Scientist: The target is an ATP-dependent DNA helicase: MAAFKTFLVETMIDNFMAKISSCQTIDGLEELEKYYDKRVKEVELKSSDDIAIRDALAGKRSEFEGDDEEQEEEF

The starting nanobody, numbered sequentially along its chain, is: QLQLVESGGGLVQAGGSLRLSCTASGSSDYMGWFRQGPGKEREFVAVIETILGGTYYVDSVKGRFTISRDNAKNTLYLQMNSLKSEDTAVYYCAAIFLSRGNLYIYWGKGTRVTVSS

Predicted structure:
Amino acid sequence: MAAFKTFLVETMIDNFMAKISSCQTIDGLEELEKYYDKRVKEVELKSSDDIAIRDALAGKRSEFEGDDEEQEEEF
Amino acid sequence: QLQLVESGGGLVQAGGSLRLSCTASGSSDYMGWFRQGPGKEREFVAVIETILGGTYYVDSVKGRFTISRDNAKNTLYLQMNSLKSEDTAVYYCAAIFLSRGNLYIYWGKGTRVTVSS
């Protein structure tokens, strides 16, 4: 059971990171952020995993919310 | 109060296919299939994360089994193709919760699958 719990948590993290990476809209990102805020309380993540996820969310948000303008020179 | 009702088990020849179904009376964090073969412990087969939809399989069934879920019917499926005699087991539907760092698993009654050669 402990090994299976670890497996499930790791798969959730991997899947969530993939969802962040493939996110294409600010509305989609906000849904991912809401999901994570609710979920993190129930899963008891390692600090390193929590930091990595929050950094990925913040990085994706930066891509959408610069000065509320899309940067045309960004590829 | 969570109830899980499996169906779809039966006798099938090696190389054949079966589709298992499981209807749940409520939601969970994951749903999955486990199996218990003769003289063996219950083993993980496949799981799906119910919100984000990620799927994961034990190596011995990858490429042959497909887990899926119909959210509207709250029904879990396992499509089993290219069945082998080693797949003979009682298959259990499972509803899985992660709550406050703890893992909780609720089991169905099981459905029997027999693969003859």
């Amino acid at each position: 059971m402990a090994a299976f719990k670890t497996f499930l948590v790791e798969t959730m993290i991997d899947n969530f990171m993939a969802k962040i990476s493939s996110c294409q809209t600010i509305d989609g990102l906000e849904e991912l952020e809401k999901y994570y805020d609710k979920r993190v309380k129930e899963v008891e993540l390692k600090s390193s995993d929590d930091i990595a996820i929050r950094d990925a969310l913040a990085g994706k948000r930066s891509e959408f919310e610069g000065d509320d303008e899309e940067q045309e020179e960004e590829f | 109060q969570l109830q899980l009702v499996e169906s779809g088990g039966g006798l099938v020849q090696a190389g054949g296919s079966l589709r298992l179904s499981c209807t749940a009376s409520g939601s969970s964090d994951y749903m999955g299939w486990f199996r218990q073969g003769p003289g063996k412990e219950r083993e993980f087969v496949a799981v799906i994360e119910t919100i984000l939809g990620g799927t994961y399989y034990v190596d011995s069934v990858k490429g042959r089994f497909t887990i899926s879920r119909d959210n509207a019917k709250n029904t879990l499926y396992l499509q089993m193709n290219s069945l082998k005699s080693e797949d003979t087991a009682v298959y259990y539907c499972a509803a899985i919760f992660l709550s406050r760092g703890n893992l909780y698993i609720y089991w169905g009654k099981g459905t029997r699958v027999t693969v003859s050669s």

Colleague: The structures and binding outcomes here are predictions, with no measurements behind them.

Scientist: Binder S99 hydrogen-bonds to target E42. Is S99R expected to increase affinity?

Colleague: No, little change is expected, so serine stays. Arginine loses that bond and sits near the target's positive R39, which suggests the bond is dispensable.

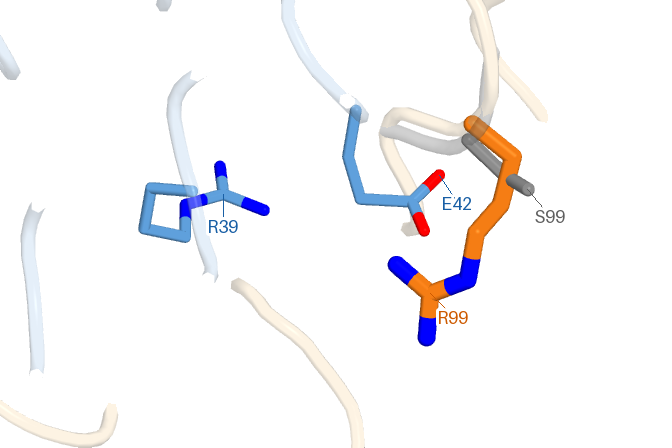
S99R is shown with target R39 and E42, with the old side chain gray, the new one orange and target residues blue. Dashes in these pictures mark polar contacts in a single prediction; the description keeps to bonds found in a majority of the models.

Scientist: Binder I51 touches target Y35, Y56 touches target F7 and T11, and I96 touches target F4. How does I51Y+Y56R+I96D stack up against the running best?

Colleague: Far behind in predicted binding. No reliable pose emerges to explain it, though putting charges against hydrophobic surface may contribute.

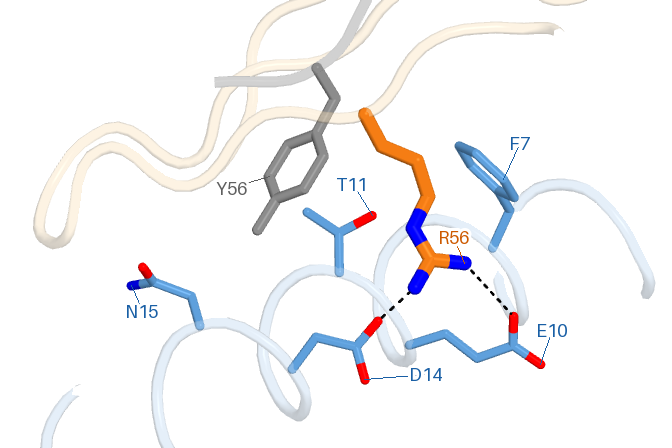
Y56R is shown with target F7, E10, T11, D14 and N15.

Scientist: Binder Y30 rests against target L8 and hydrogen-bonds to its backbone. Characterise the outcome of Y30F.

Colleague: Predicted binding is essentially unchanged, and tyrosine stays. Phenylalanine loses the bond but contacts target L8 and M12, so the ring probably matters more than the hydroxyl.

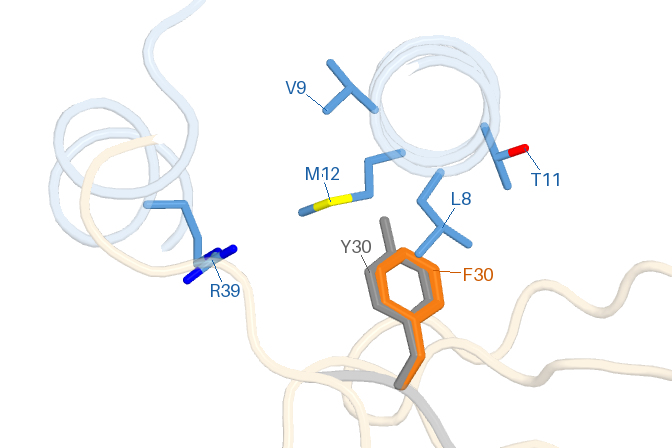
Y30F is shown with target L8, T11 and M12.

Scientist: Rank I51E, at the contact with target Y35, against the running best. Which binds more strongly?

Colleague: Neither; they are predicted to be about equivalent, so isoleucine stays. Glutamate keeps that contact and adds a salt bridge to target K38, perhaps offset by the cost of shedding water.

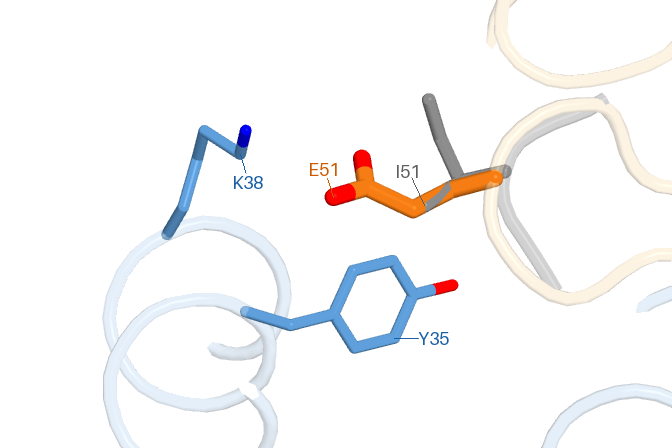
I51E is shown with target Y35 and K38.

Scientist: Binder E49 hydrogen-bonds to target Y35. Does E49L damage binding?

Colleague: It doesn't; predicted binding improves, and this mutant becomes the running best. Leucine nestles against target T11, M12 and N15, while the binder's G54 backbone gains a hydrogen bond to that asparagine. This patch seems to prefer a nonpolar partner.

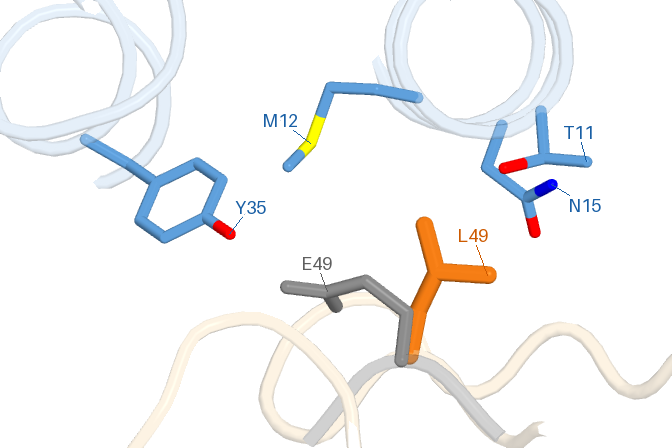
E49L is shown with target T11, M12, N15 and Y35.

Scientist: Binder Y30 now touches target L8 and M12. Is Y30L expected to increase affinity?

Colleague: No, a large decrease is expected. Leucine retains only target M12, and neighbouring contacts loosen. Since phenylalanine is tolerated in the starting design, an aromatic ring's reach to target L8 probably matters.

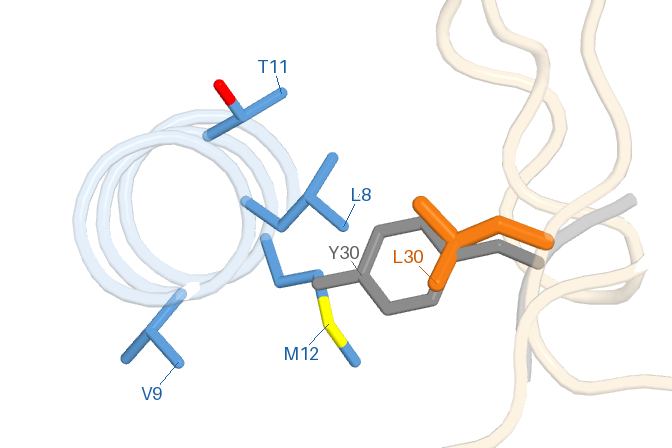
Y30L is shown with target L8, V9, T11 and M12.

Scientist: Binder D29 forms a salt bridge with target R39. How does D29L compare with the running best?

Colleague: It falls behind in predicted binding. Leucine lies against target M12 and R39, but that apparently cannot replace the charge pairing.

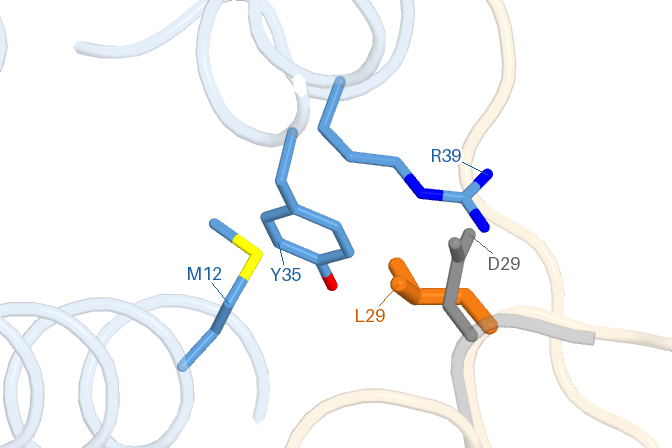
D29L is shown with target M12, Y35 and R39.

Scientist: Characterise Y30N+I51D+R100G. The old residues meet target L8 and M12, target Y35, and target E42, respectively.

Colleague: Predicted binding is severely impaired. Aspartate still touches target Y35 and glycine keeps a backbone bond to target E42, but asparagine makes no lasting contact. Losing the ring is a plausible cause, though this mutant doesn't isolate it.

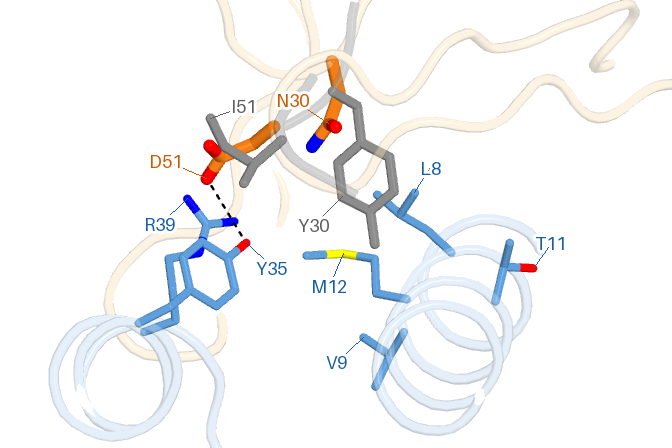
Y30N and I51D are shown with target L8, M12 and Y35.

Scientist: Y30L+I51D+L103I changes that ring and isoleucine again, plus a leucine touching target K5 and L8. Rank it against the running best.

Colleague: The running best is predicted to bind far more strongly. The mutant's placement is too uncertain to read contacts from, but Y30L alone is already very costly.

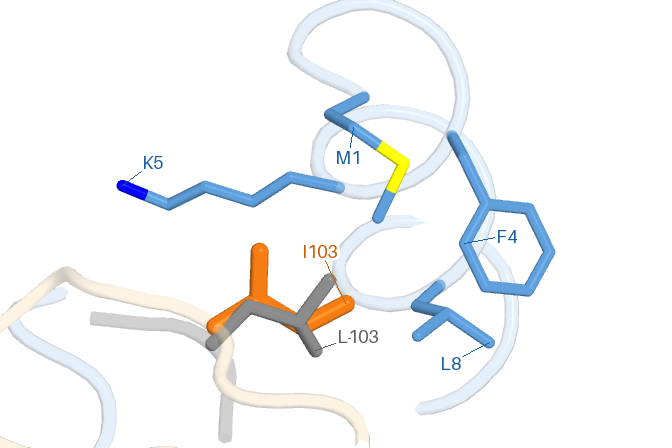
L103I is shown with target M1, F4, K5 and L8.

Scientist: Assess whether D29G, at the salt bridge to target R39, damages binding.

Colleague: It does; predicted binding suffers greatly. Glycine has no stable contact with the target. Both replacements here lose the bridge, and glycine may fare worse because it offers no packing in return.

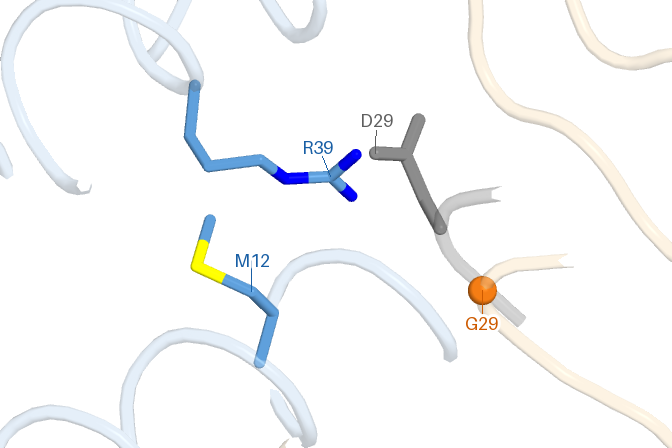
D29G is shown with target M12 and R39.

Scientist: Is I51V, again at the contact with target Y35, expected to increase affinity?

Colleague: Yes, an increase is expected, and I51V joins E49L in the running best. The smaller valine touches the same tyrosine, so the contacts don't explain the gain.

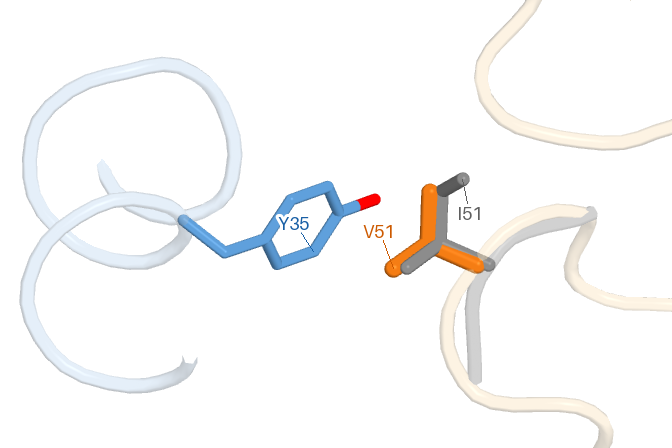
I51V is shown with target Y35.

Scientist: Binder T50 and F97 make no consistent contact, while L98 touches target K5 and V43 and bonds through its backbone to target R39. How does T50V+F97L+L98F stack up?

Colleague: Ahead in predicted binding, so all three edits carry forward. Valine stays off the target and leucine only grazes target R39. Phenylalanine keeps the old contacts and adds target L8, V9 and E42. Fuller packing between the helices could explain the gain, but no edit is tested alone.

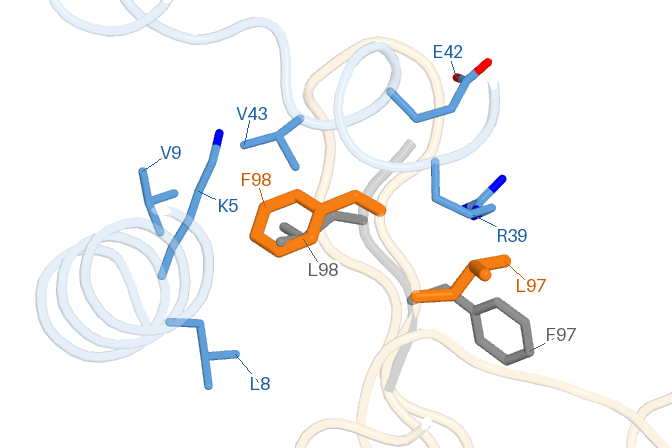
L98F and F97L are shown with target K5, L8, V9, R39, E42 and V43.

Scientist: Binder V51 touches target Y35, G54 bonds through its backbone to target N15, and I105 brushes target M1 and F4. Characterise V51W+G54S+I105Y.

Colleague: Predicted binding is impaired. Tryptophan spreads over target E31, L32 and Y35, serine bonds to target N15, and tyrosine meets target F4. However, binder L49, L52 and I96 each lose a contact, so the added bulk may displace existing packing.

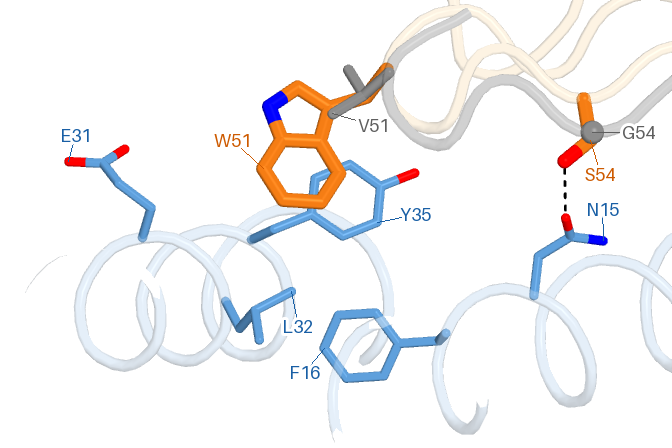
V51W and G54S are shown with target N15, E31, L32 and Y35.

Scientist: Binder L52 sits against target N15, F16 and Y35. Which binds more strongly, L52F or the running best?

Colleague: The running best, by a wide predicted margin. Phenylalanine reaches target K19 and L32 but leaves N15, and binder L49 loses target T11. The ring may shift the loop, though the contacts hardly explain so large a drop.

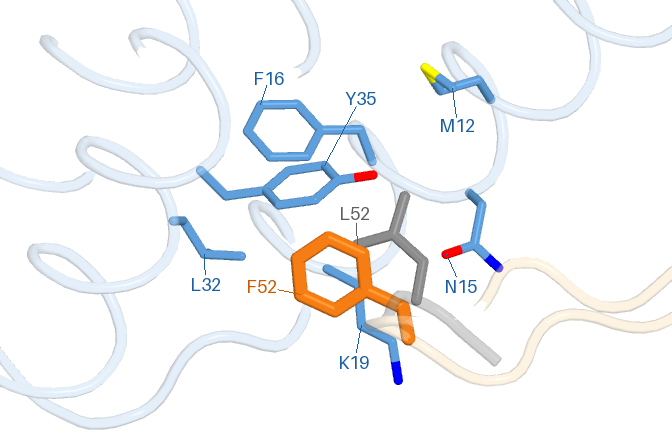
L52F is shown with target N15, F16, K19, L32 and Y35.

Scientist: Does G54Y, where the binder's backbone bonds to target N15, damage binding?

Colleague: It does; predicted binding suffers. Tyrosine leans on target N15 without that bond, and binder V47 and L49 lose target L8 and T11, respectively. A side chain may fit poorly here.

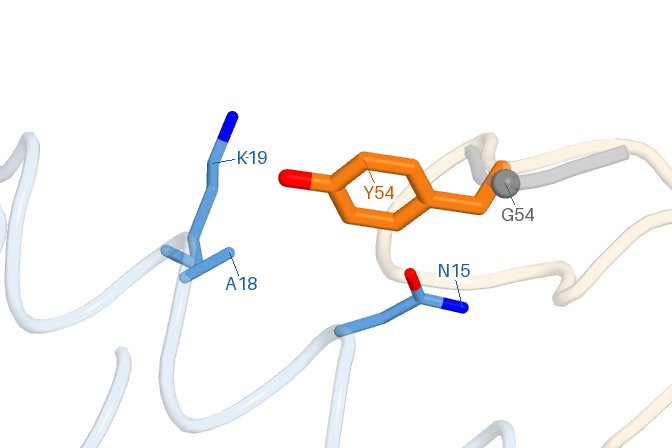
G54Y is shown with target N15, A18 and K19.

Scientist: Is G54S alone, at the same backbone bond, expected to increase affinity?

Colleague: No, a decrease is expected. Serine bonds to target N15 through its side chain instead, and the same neighbouring contacts disappear. With both small and large replacements faring worse, the loop may need glycine's backbone freedom.

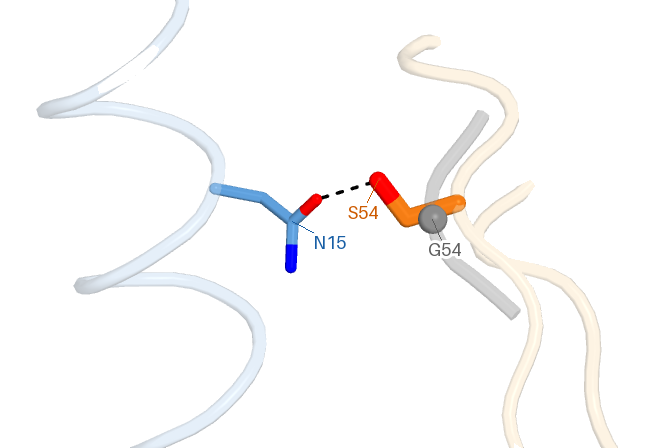
G54S is shown with target N15.

Scientist: Binder L49 touches target T11, M12 and N15, R100 bonds through its backbone to target E42, and L103 touches target K5 and L8. How does L49D+R100H+L103G compare with the running best?

Colleague: Far behind in predicted binding. Histidine keeps a backbone bond, but aspartate and glycine only skim the target. Lost hydrophobic packing is a likely reason, although the edits' effects can't be separated.

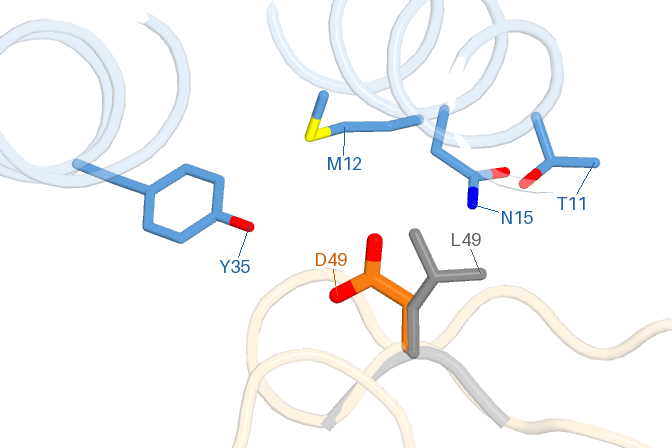
L49D is shown with target T11, M12, N15 and Y35.

Scientist: Which design is best overall?

Colleague: E49L+T50V+I51V+F97L+L98F, which has a confidently modelled interface and is predicted to bind far better than the start: QLQLVESGGGLVQAGGSLRLSCTASGSSDYMGWFRQGPGKEREFVAVILVVLGGTYYVDSVKGRFTISRDNAKNTLYLQMNSLKSEDTAVYYCAAILFSRGNLYIYWGKGTRVTVSS

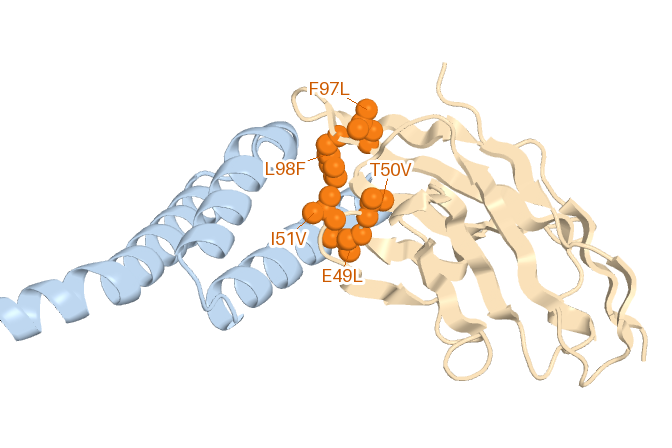
The final complex is shown with the target pale blue, the binder pale orange and side chains that differ from the start as orange spheres.

Scientist: What does this target want from a binder?

Colleague: The predictions favor closely fitted hydrophobic packing along its helices. On the binder, that means an aromatic ring at 30 against target L8 and M12, leucine at 49 against target T11, M12 and N15, and valine at 51 and leucine at 52 around target Y35. Phenylalanine at 98, favored together with V50 and L97, spans both helices. Binder F34, F44, V47, Y56, I96 and L103 cover the patch around target F4, F7 and L8, though none is tested alone.

The favored polar contacts are aspartate at binder 29, paired with target R39, and glycine at 54, bonded to target N15. The backbone of binder 100 and 101 also holds target E42.

The predictions argue against losing the binder's charge at 29 or ring at 30, enlarging 52 or 54, and putting an acid at 49. Extra contacts appear to help little when they disturb the packing already there.